# Refining a nanobody against an XRE family regulator

The target is an XRE family transcriptional regulator from Bacteroidota.

Target sequence: MESPSHLRHIGAMVKQAREYRGLSQEKLAENAALRRATIVDIELGKTNFEINTLVRIASALNFYLDVNLTPAD

Starting nanobody, numbered sequentially along the chain: QVKLEESGGGSVQAGGSLRLSCAASGHSSGNYNMGWFRQVPGKEREGVARINIRDGSTWYADSVRDRFTISQDNAKNTVYLQMNSLKLEDTAIYYCTLSFAGESYPGISLTVWGQGTQVTVSS

Predicted complex (target, then binder):
């Protein structure tokens, strides 16, 4: 069973940003007030999450989260 | 904490040149982009140039293509923006950025912004 591609790609982005900051998954979870398992599942693309969860992760990593809509046509 | 350390701004007459520098102090050999956005007061920020640190590919806004060159020195984790043939409309605050983006999900990224460096071009 395959995770949705958008969740895998967002998870990879989170993992890259976390590694850029030199944080463990446990430390990121602590800083974002989330469980470690939640960070693990997000990075693997295993779970759907609310946008506010991603905002908290970005803040805990000291990154800005940018979201833009691009016309598909 | 990883910071973007910017330098090189200032004032120059039209037709002149400036070079901006931005050093990243983080732990990463990963795939990410560095570059610059600029903002003119009363307008939205716009992308100027970026370089992918892993493969060296570059992108330039049409308004600066052929006048600005972005380059990297991986040994120093530093990127440079050489700005030649400067015009009055290049006057802006220039922000260094470092960003990660999903490969197949356009329009979402995590970005670190520098403090900004004023560039002023006068006639």
């Amino acid at each position: 069973m395959e995770s949705p591609s958008h969740l895998r790609h967002i998870g990879a982005m989170v993992k890259q940003a976390r590694e850029y900051r030199g944080l463990s998954q446990e430390k990121l979870a602590e800083n974002a007030a989330l469980r470690r398992a939640t960070i693990v599942d997000i990075e693997l693309g295993k779970t759907n999450f609310e946008i506010n969860t991603l905002v908290r992760i970005a803040s805990a990593l000291n990154f800005y989260l940018d979201v833009n809509l691009t016309p598909a046509d | 904490q990883v910071k973007l350390e910017e330098s090189g701004g200032g004032s120059v007459q039209a037709g002149g040149s400036l070079r901006l520098s931005c050093a990243a102090s983080g732990h990463s050999s990963g795939n990410y982009n560095m570059g610059w956005f600029r903002q003119v007061p009363g307008k939205e920020r716009e992308g100027v140039a970026r370089i992918n640190i892993r493969d060296g590919s570059t992108w330039y806004a049409d308004s600066v293509r052929d006048r600005f060159t972005i380059s990297q020195d991986n040994a120093k984790n530093t990127v440079y923006l050489q700005m030649n043939s400067l015009k009055l409309e290049d006057t802006a605050i220039y922000y260094c950025t470092l960003s990660f983006a999903g490969e197949s999900y356009p329009g979402i990224s995590l970005t670190v912004w520098g403090q900004g460096t004023q560039v002023t071009v006068s006639s």

Every structure and effect described here comes from computation, and none has been confirmed by experiment.

## 1. P106Y and I108K

In the binder's CDR3, P106 grazes target N68, while I108 rests against target I10, M13, L65 and V67. What happens with P106Y and I108K together?

The pair is predicted to be severely damaging, so the starting design remains the incumbent. The mutant cannot be placed reliably on the target. Putting a charged lysine among hydrophobic side chains is a likely cause, though losing the proline may also matter.

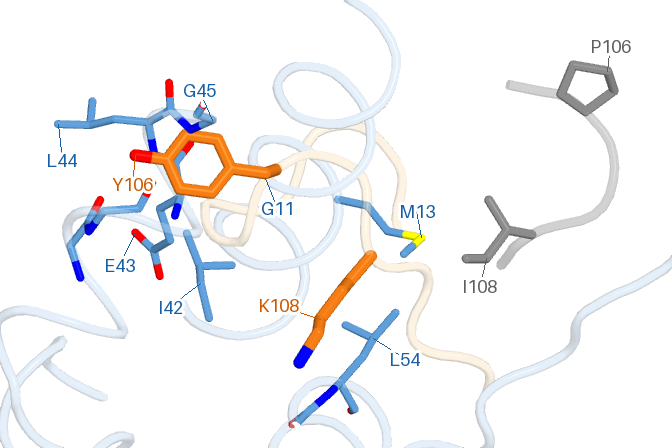
P106Y and I108K laid onto the earlier pose, with old side chains in gray, new ones in orange, and target residues including M13, I42 and L54 in blue. These views use one predicted model apiece and draw its polar contacts as dashes; the text follows the consensus of the predictions, so the two can differ.

## 2. A101G

Binder A101, also in CDR3, only brushes target M13. What does removing its methyl group through A101G do?

The substitution is computed to be favorable, and this mutant becomes the incumbent. G101 still brushes M13, but binder Y105 gains a hydrogen bond to the backbone of target H6, and binder P106 settles against target H9. Glycine's backbone freedom may let the loop seat itself better.

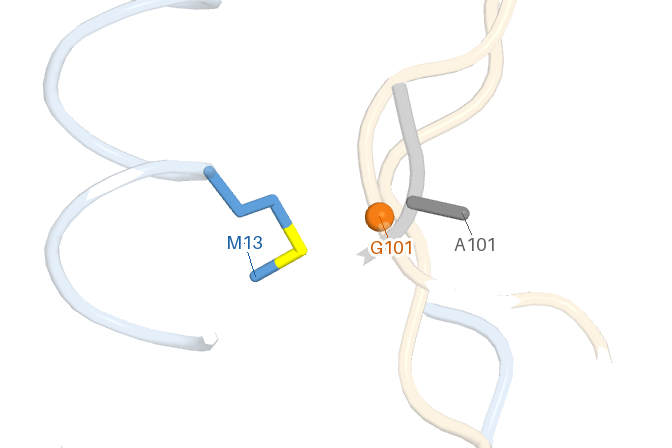
A101G beside target M13.

## 3. Y105R

Binder Y105 now lies against target H6 and H9, besides bonding to the H6 backbone. How does Y105R compare?

It is predicted to be damaging. Arginine finds no lasting partner, and binder P106 loses target H9. A flat aromatic ring probably suits these histidines better than a flexible, charged chain.

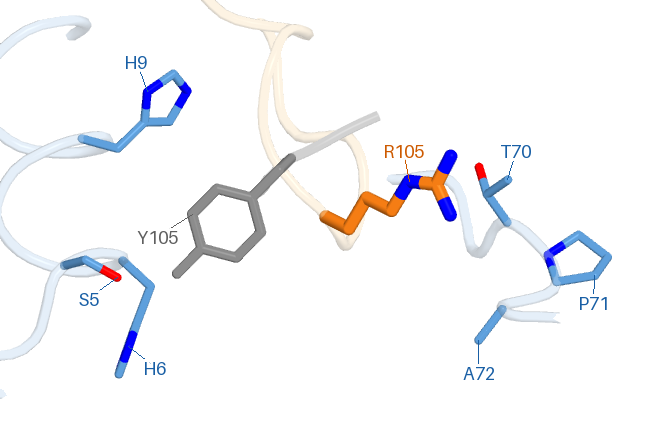
Y105R with target S5, H6, H9 and T70.

## 4. S104K

Next door, binder S104 makes only glancing contact with target T70. What follows from S104K?

The result is computed to be unfavorable. Lysine makes no consistent contact, and binder Y105 loses both its packing and its hydrogen bond with target H6. The small serine may help position its neighbor.

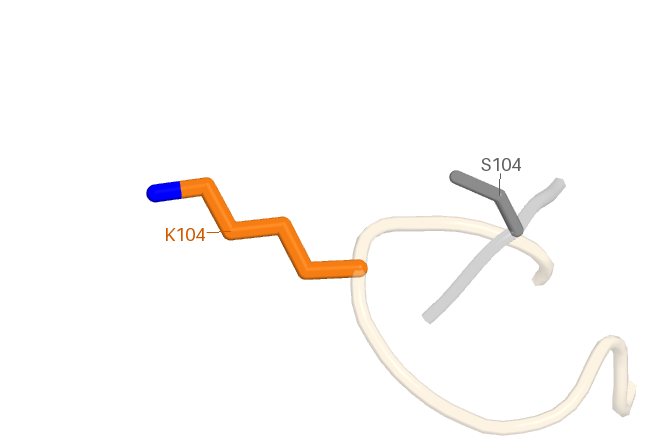
S104K, with the old binder laid onto the new pose and no target residue near enough to draw.

## 5. G101S

The incumbent's G101 lightly touches target M13. What if G101S puts a small polar side chain there?

This mutant is predicted to be damaging, so glycine stays. The touch on M13 persists, but the two contacts that arrived with A101G disappear. Since alanine and serine both trail glycine, even a small side chain seems to hinder the loop's preferred shape.

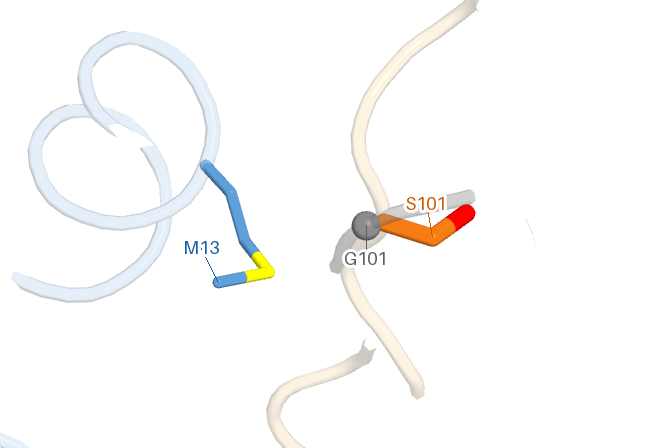
G101S beside target M13.

## 6. F100M

Binder F100, in CDR3, nestles among target Q16, A17 and Y20 on a helix and F63 on a loop. How does another hydrophobic residue fare in F100M?

The exchange is computed to be unfavorable. Methionine reaches the same residues, yet binder Y105 lets go of target H6. The rigid ring may fill this site and steady the loop better than a flexible chain does.

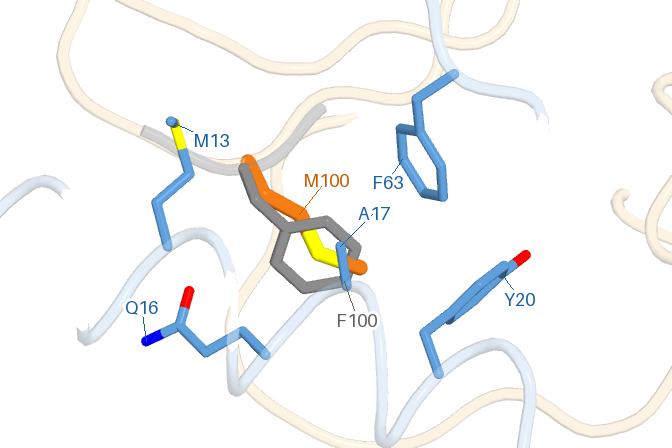
F100M among target M13, Q16, A17, Y20 and F63.

## 7. R54G and G107P

Binder R54, in CDR2, has no stable contact with the target, while G107, in CDR3, forms a backbone-to-backbone hydrogen bond with target N68. What do R54G and G107P do together?

They are predicted to be advantageous, and both enter the incumbent. G54 remains without a partner, while P107 keeps the bond and adds packing against N68. In CDR1, binder S28, S29 and N31 gain hydrogen bonds to target Q16, although binder Y105 loses its bond to target H6, and both Y105 and P106 stop packing against target H9. Proline may stiffen the loop where it meets the target strand, but neither substitution can be credited alone.

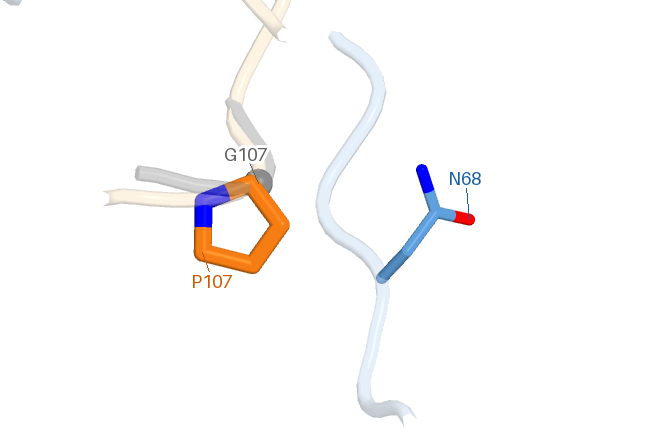
G107P beside target N68.

## 8. S28T

Binder S28 now leans on target Q16 and hydrogen-bonds to its backbone. What does the extra methyl group of S28T bring?

The change is computed to be favorable and is carried forward. T28 trades Q16 for target Y20, binder H27 comes to rest on target E19, and binder P106 regains target H9. Threonine plausibly offers the tyrosine ring more nonpolar surface.

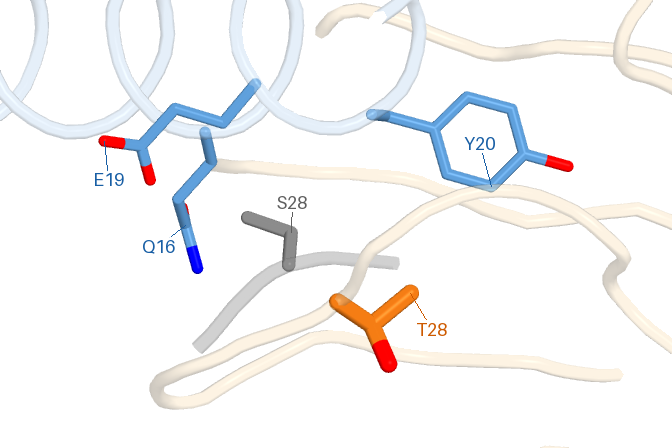
S28T with target Q16, E19 and Y20.

## 9. G26L and S109N

Binder G26, in CDR1, skims target Y20, and S109, in CDR3, pairs its backbone with that of target D66. Where do G26L and S109N lead?

This mutant is computed to be strongly unfavorable. N109 keeps the backbone bond, and binder L26 and V112 now press on Y20. However, binder H27, T28 and P106 lose their packing with target E19, Y20 and H9, respectively. Leucine may displace T28 and rearrange CDR1, though asparagine could share the blame.

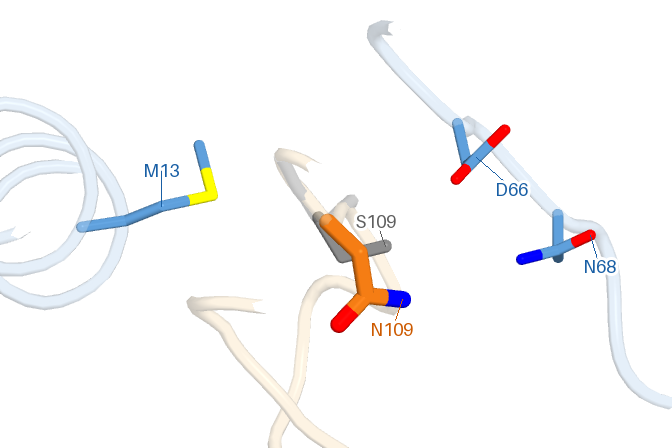
S109N with target M13, D66 and N68.

## 10. G30A

Binder G30, in CDR1, just reaches target Q16. What is the effect of G30A?

It is predicted to be damaging. Alanine touches Q16 just as lightly, but the backbone of binder S29 loses its bond to that residue, and binder H27 leaves target E19. The loop may need a backbone shape that glycine adopts more easily.

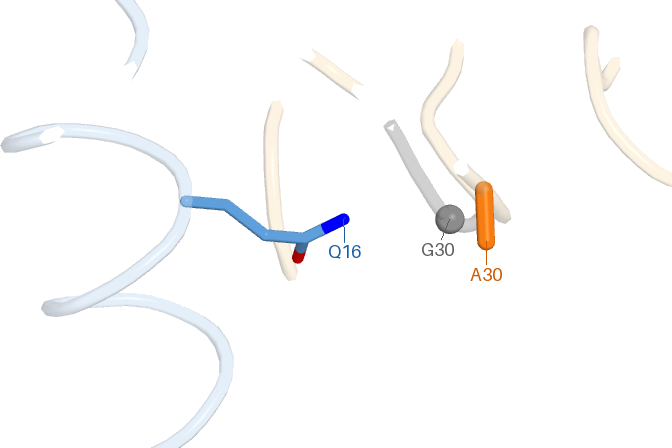
G30A beside target Q16.

## 11. Y32L and P106S

Binder Y32, in CDR1, has no regular target partner, whereas P106 now sits against target H6, H9 and I10. How does a mutant with Y32L and P106S fare?

The combination is predicted to be highly damaging. Neither new residue holds a contact. Binder I108 gains target L54, but CDR1 loses its packing with target E19 and its backbone bonds to target Q16. Serine probably cannot replace proline's nonpolar ring, and Y32 may support CDR1 from within, but the two effects cannot be separated.

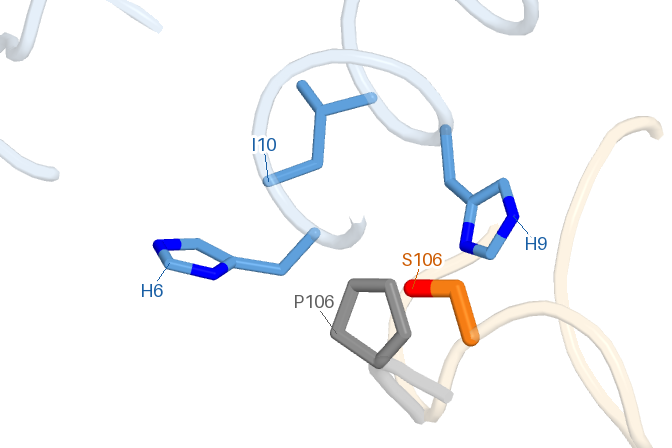
P106S with target H6, H9 and I10.

## 12. L110I and V112Q

Late in CDR3, binder L110 tucks among target M13, A58, F63 and L65, and binder V112 also meets F63. What comes of L110I with V112Q?

Together they are computed to be very unfavorable. The binder shifts, and neither position stays engaged. CDR1 makes different contacts along target Q16, E19 and Y20, while binder V2 loses its backbone bond to target R21. Isoleucine's earlier branch, glutamine's polarity or both may fit this hydrophobic patch poorly.

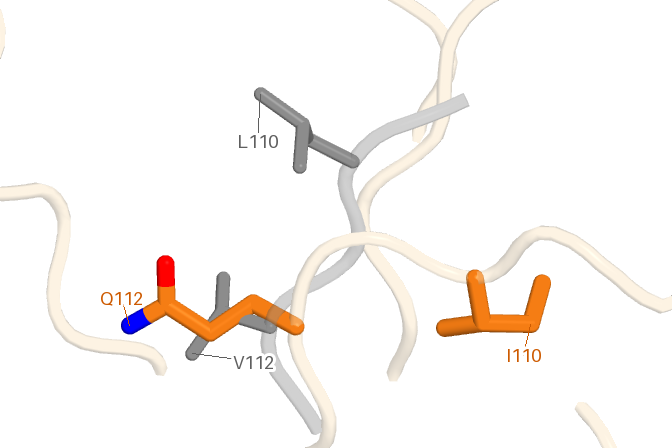
L110I and V112Q, with the old binder laid onto the new pose and no target residue near enough to draw.

## 13. F100Y

Binder F100 still lies among target Q16, A17, Y20 and F63. What difference does the hydroxyl of F100Y make?

It is predicted to be severely damaging. Tyrosine keeps all those partners and adds target M13, so the contacts do not explain the result. One possibility is that the hydroxyl is buried without a hydrogen-bond partner.

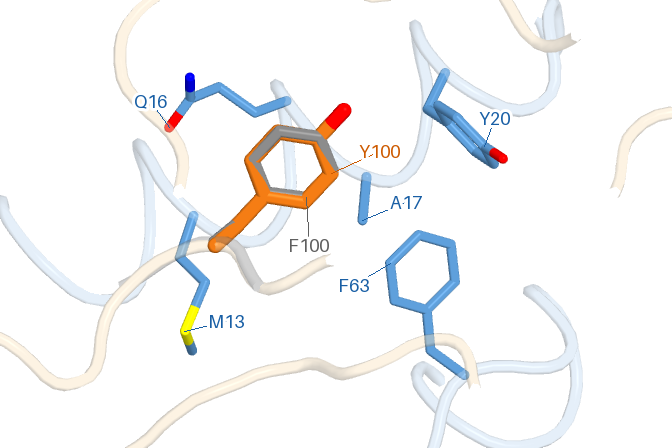
F100Y among target M13, Q16, A17, Y20 and F63.

## 14. I108Y

In the incumbent, I108 contacts target M13 and V67. How does the site respond to I108Y?

The substitution is computed to be unfavorable. Tyrosine keeps both partners and reaches target I10, and binder T28 gains hydrogen bonds to target Q16 and E19. Meanwhile, binder H27 loses E19, and the backbone of binder Y105 loses a bond to target H9. The larger ring may push neighboring segments out of position.

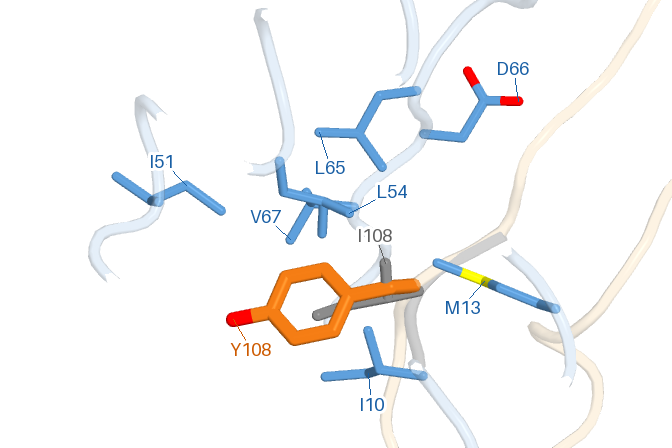
I108Y with target residues including I10, M13, L65 and V67.

## 15. L98S

At the base of CDR3, binder L98 rests on target Y20. What happens with L98S?

This mutant is predicted to be strongly damaging. Serine holds no target contact, and binder H27 and S29 lose their links to target E19 and Q16. Leucine likely supplies part of a nonpolar cradle for Y20 that also helps keep CDR1 against the helix.

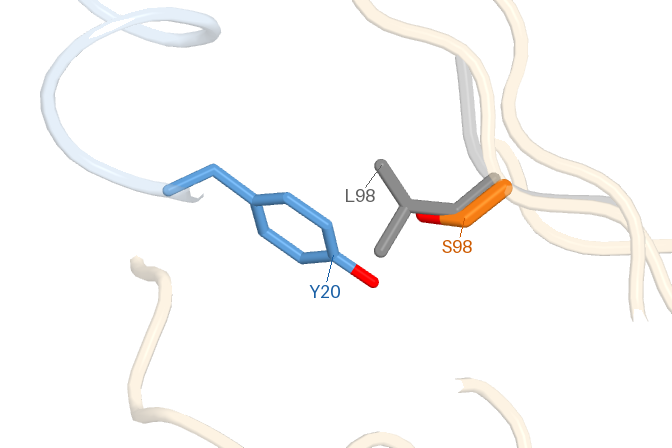
L98S beside target Y20.

## 16. G101A and P107W

Binder G101 grazes target M13 and Q16, while binder P107 lies against target N68 and bonds to its backbone. What do G101A and P107W produce?

The pair is computed to be highly unfavorable. W107 keeps the backbone bond and reaches target H6 and I10, and binder E103 and I108 add packing. Yet binder Y105 loses target H6 and H9, and binder H27 loses target E19. Tryptophan may crowd out Y105, and since alanine trailed glycine earlier, both substitutions could contribute.

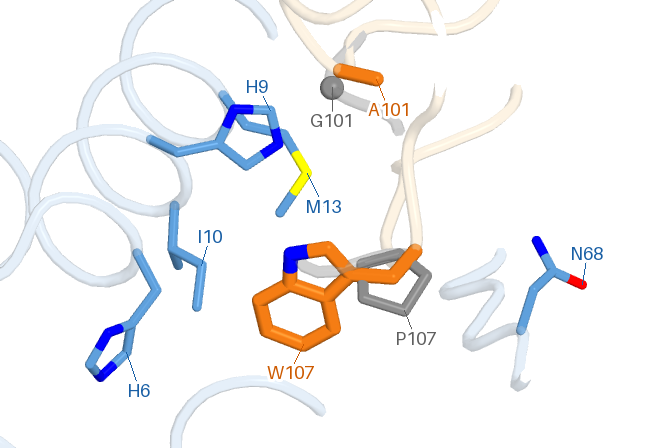
G101A and P107W with target H6, H9, I10, M13 and N68.

## What this target wants from a binder

The best design is mutant 8, which carries S28T, R54G, A101G and G107P and is computed to be far more favorable than the start.

Final sequence: QVKLEESGGGSVQAGGSLRLSCAASGHTSGNYNMGWFRQVPGKEREGVARINIGDGSTWYADSVRDRFTISQDNAKNTVYLQMNSLKLEDTAIYYCTLSFGGESYPPISLTVWGQGTQVTVSS

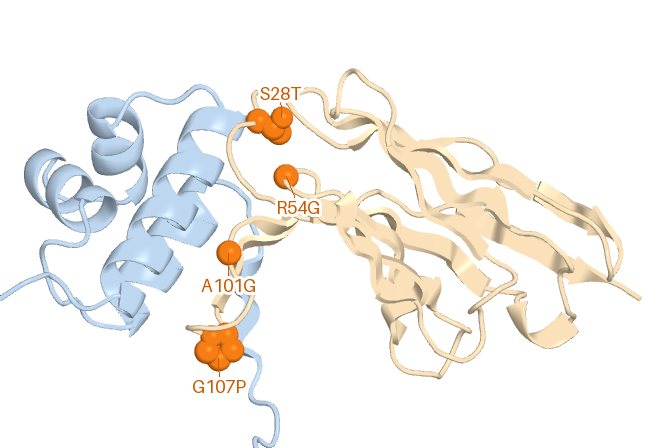
The whole final complex, with the target in pale blue, the binder in pale orange, and side chains that differ from the start as orange spheres.

The predictions favor a CDR3 that runs alongside the target's strand, with binder P107, S109 and T111 bonded backbone to backbone with target N68, D66 and Y64. Beside this pairing, they favor nonpolar side chains: binder I108 on target M13 and V67, binder L110 and V112 around target F63, and binder L98 and F100 against target Y20. At binder position 100, phenylalanine is preferred to both methionine and tyrosine.

Along the target helix, the favored design places binder Y105 and P106 at target H6 and H9, binder T28 at target Y20, binder H27 at target E19, and the CDR1 backbone at target Q16. Glycine at binder positions 30 and 101 appears to let the loops reach these sites. Framework residues V2 and W113 also meet the target, but were never varied.

The predictions argue against charge or added polarity in the hydrophobic patches, extra bulk at binder position 108, and long basic side chains at binder positions 104 and 105. They also caution against judging a substitution by its own contacts, since several mutants that gain packing locally lose contacts elsewhere and fall behind.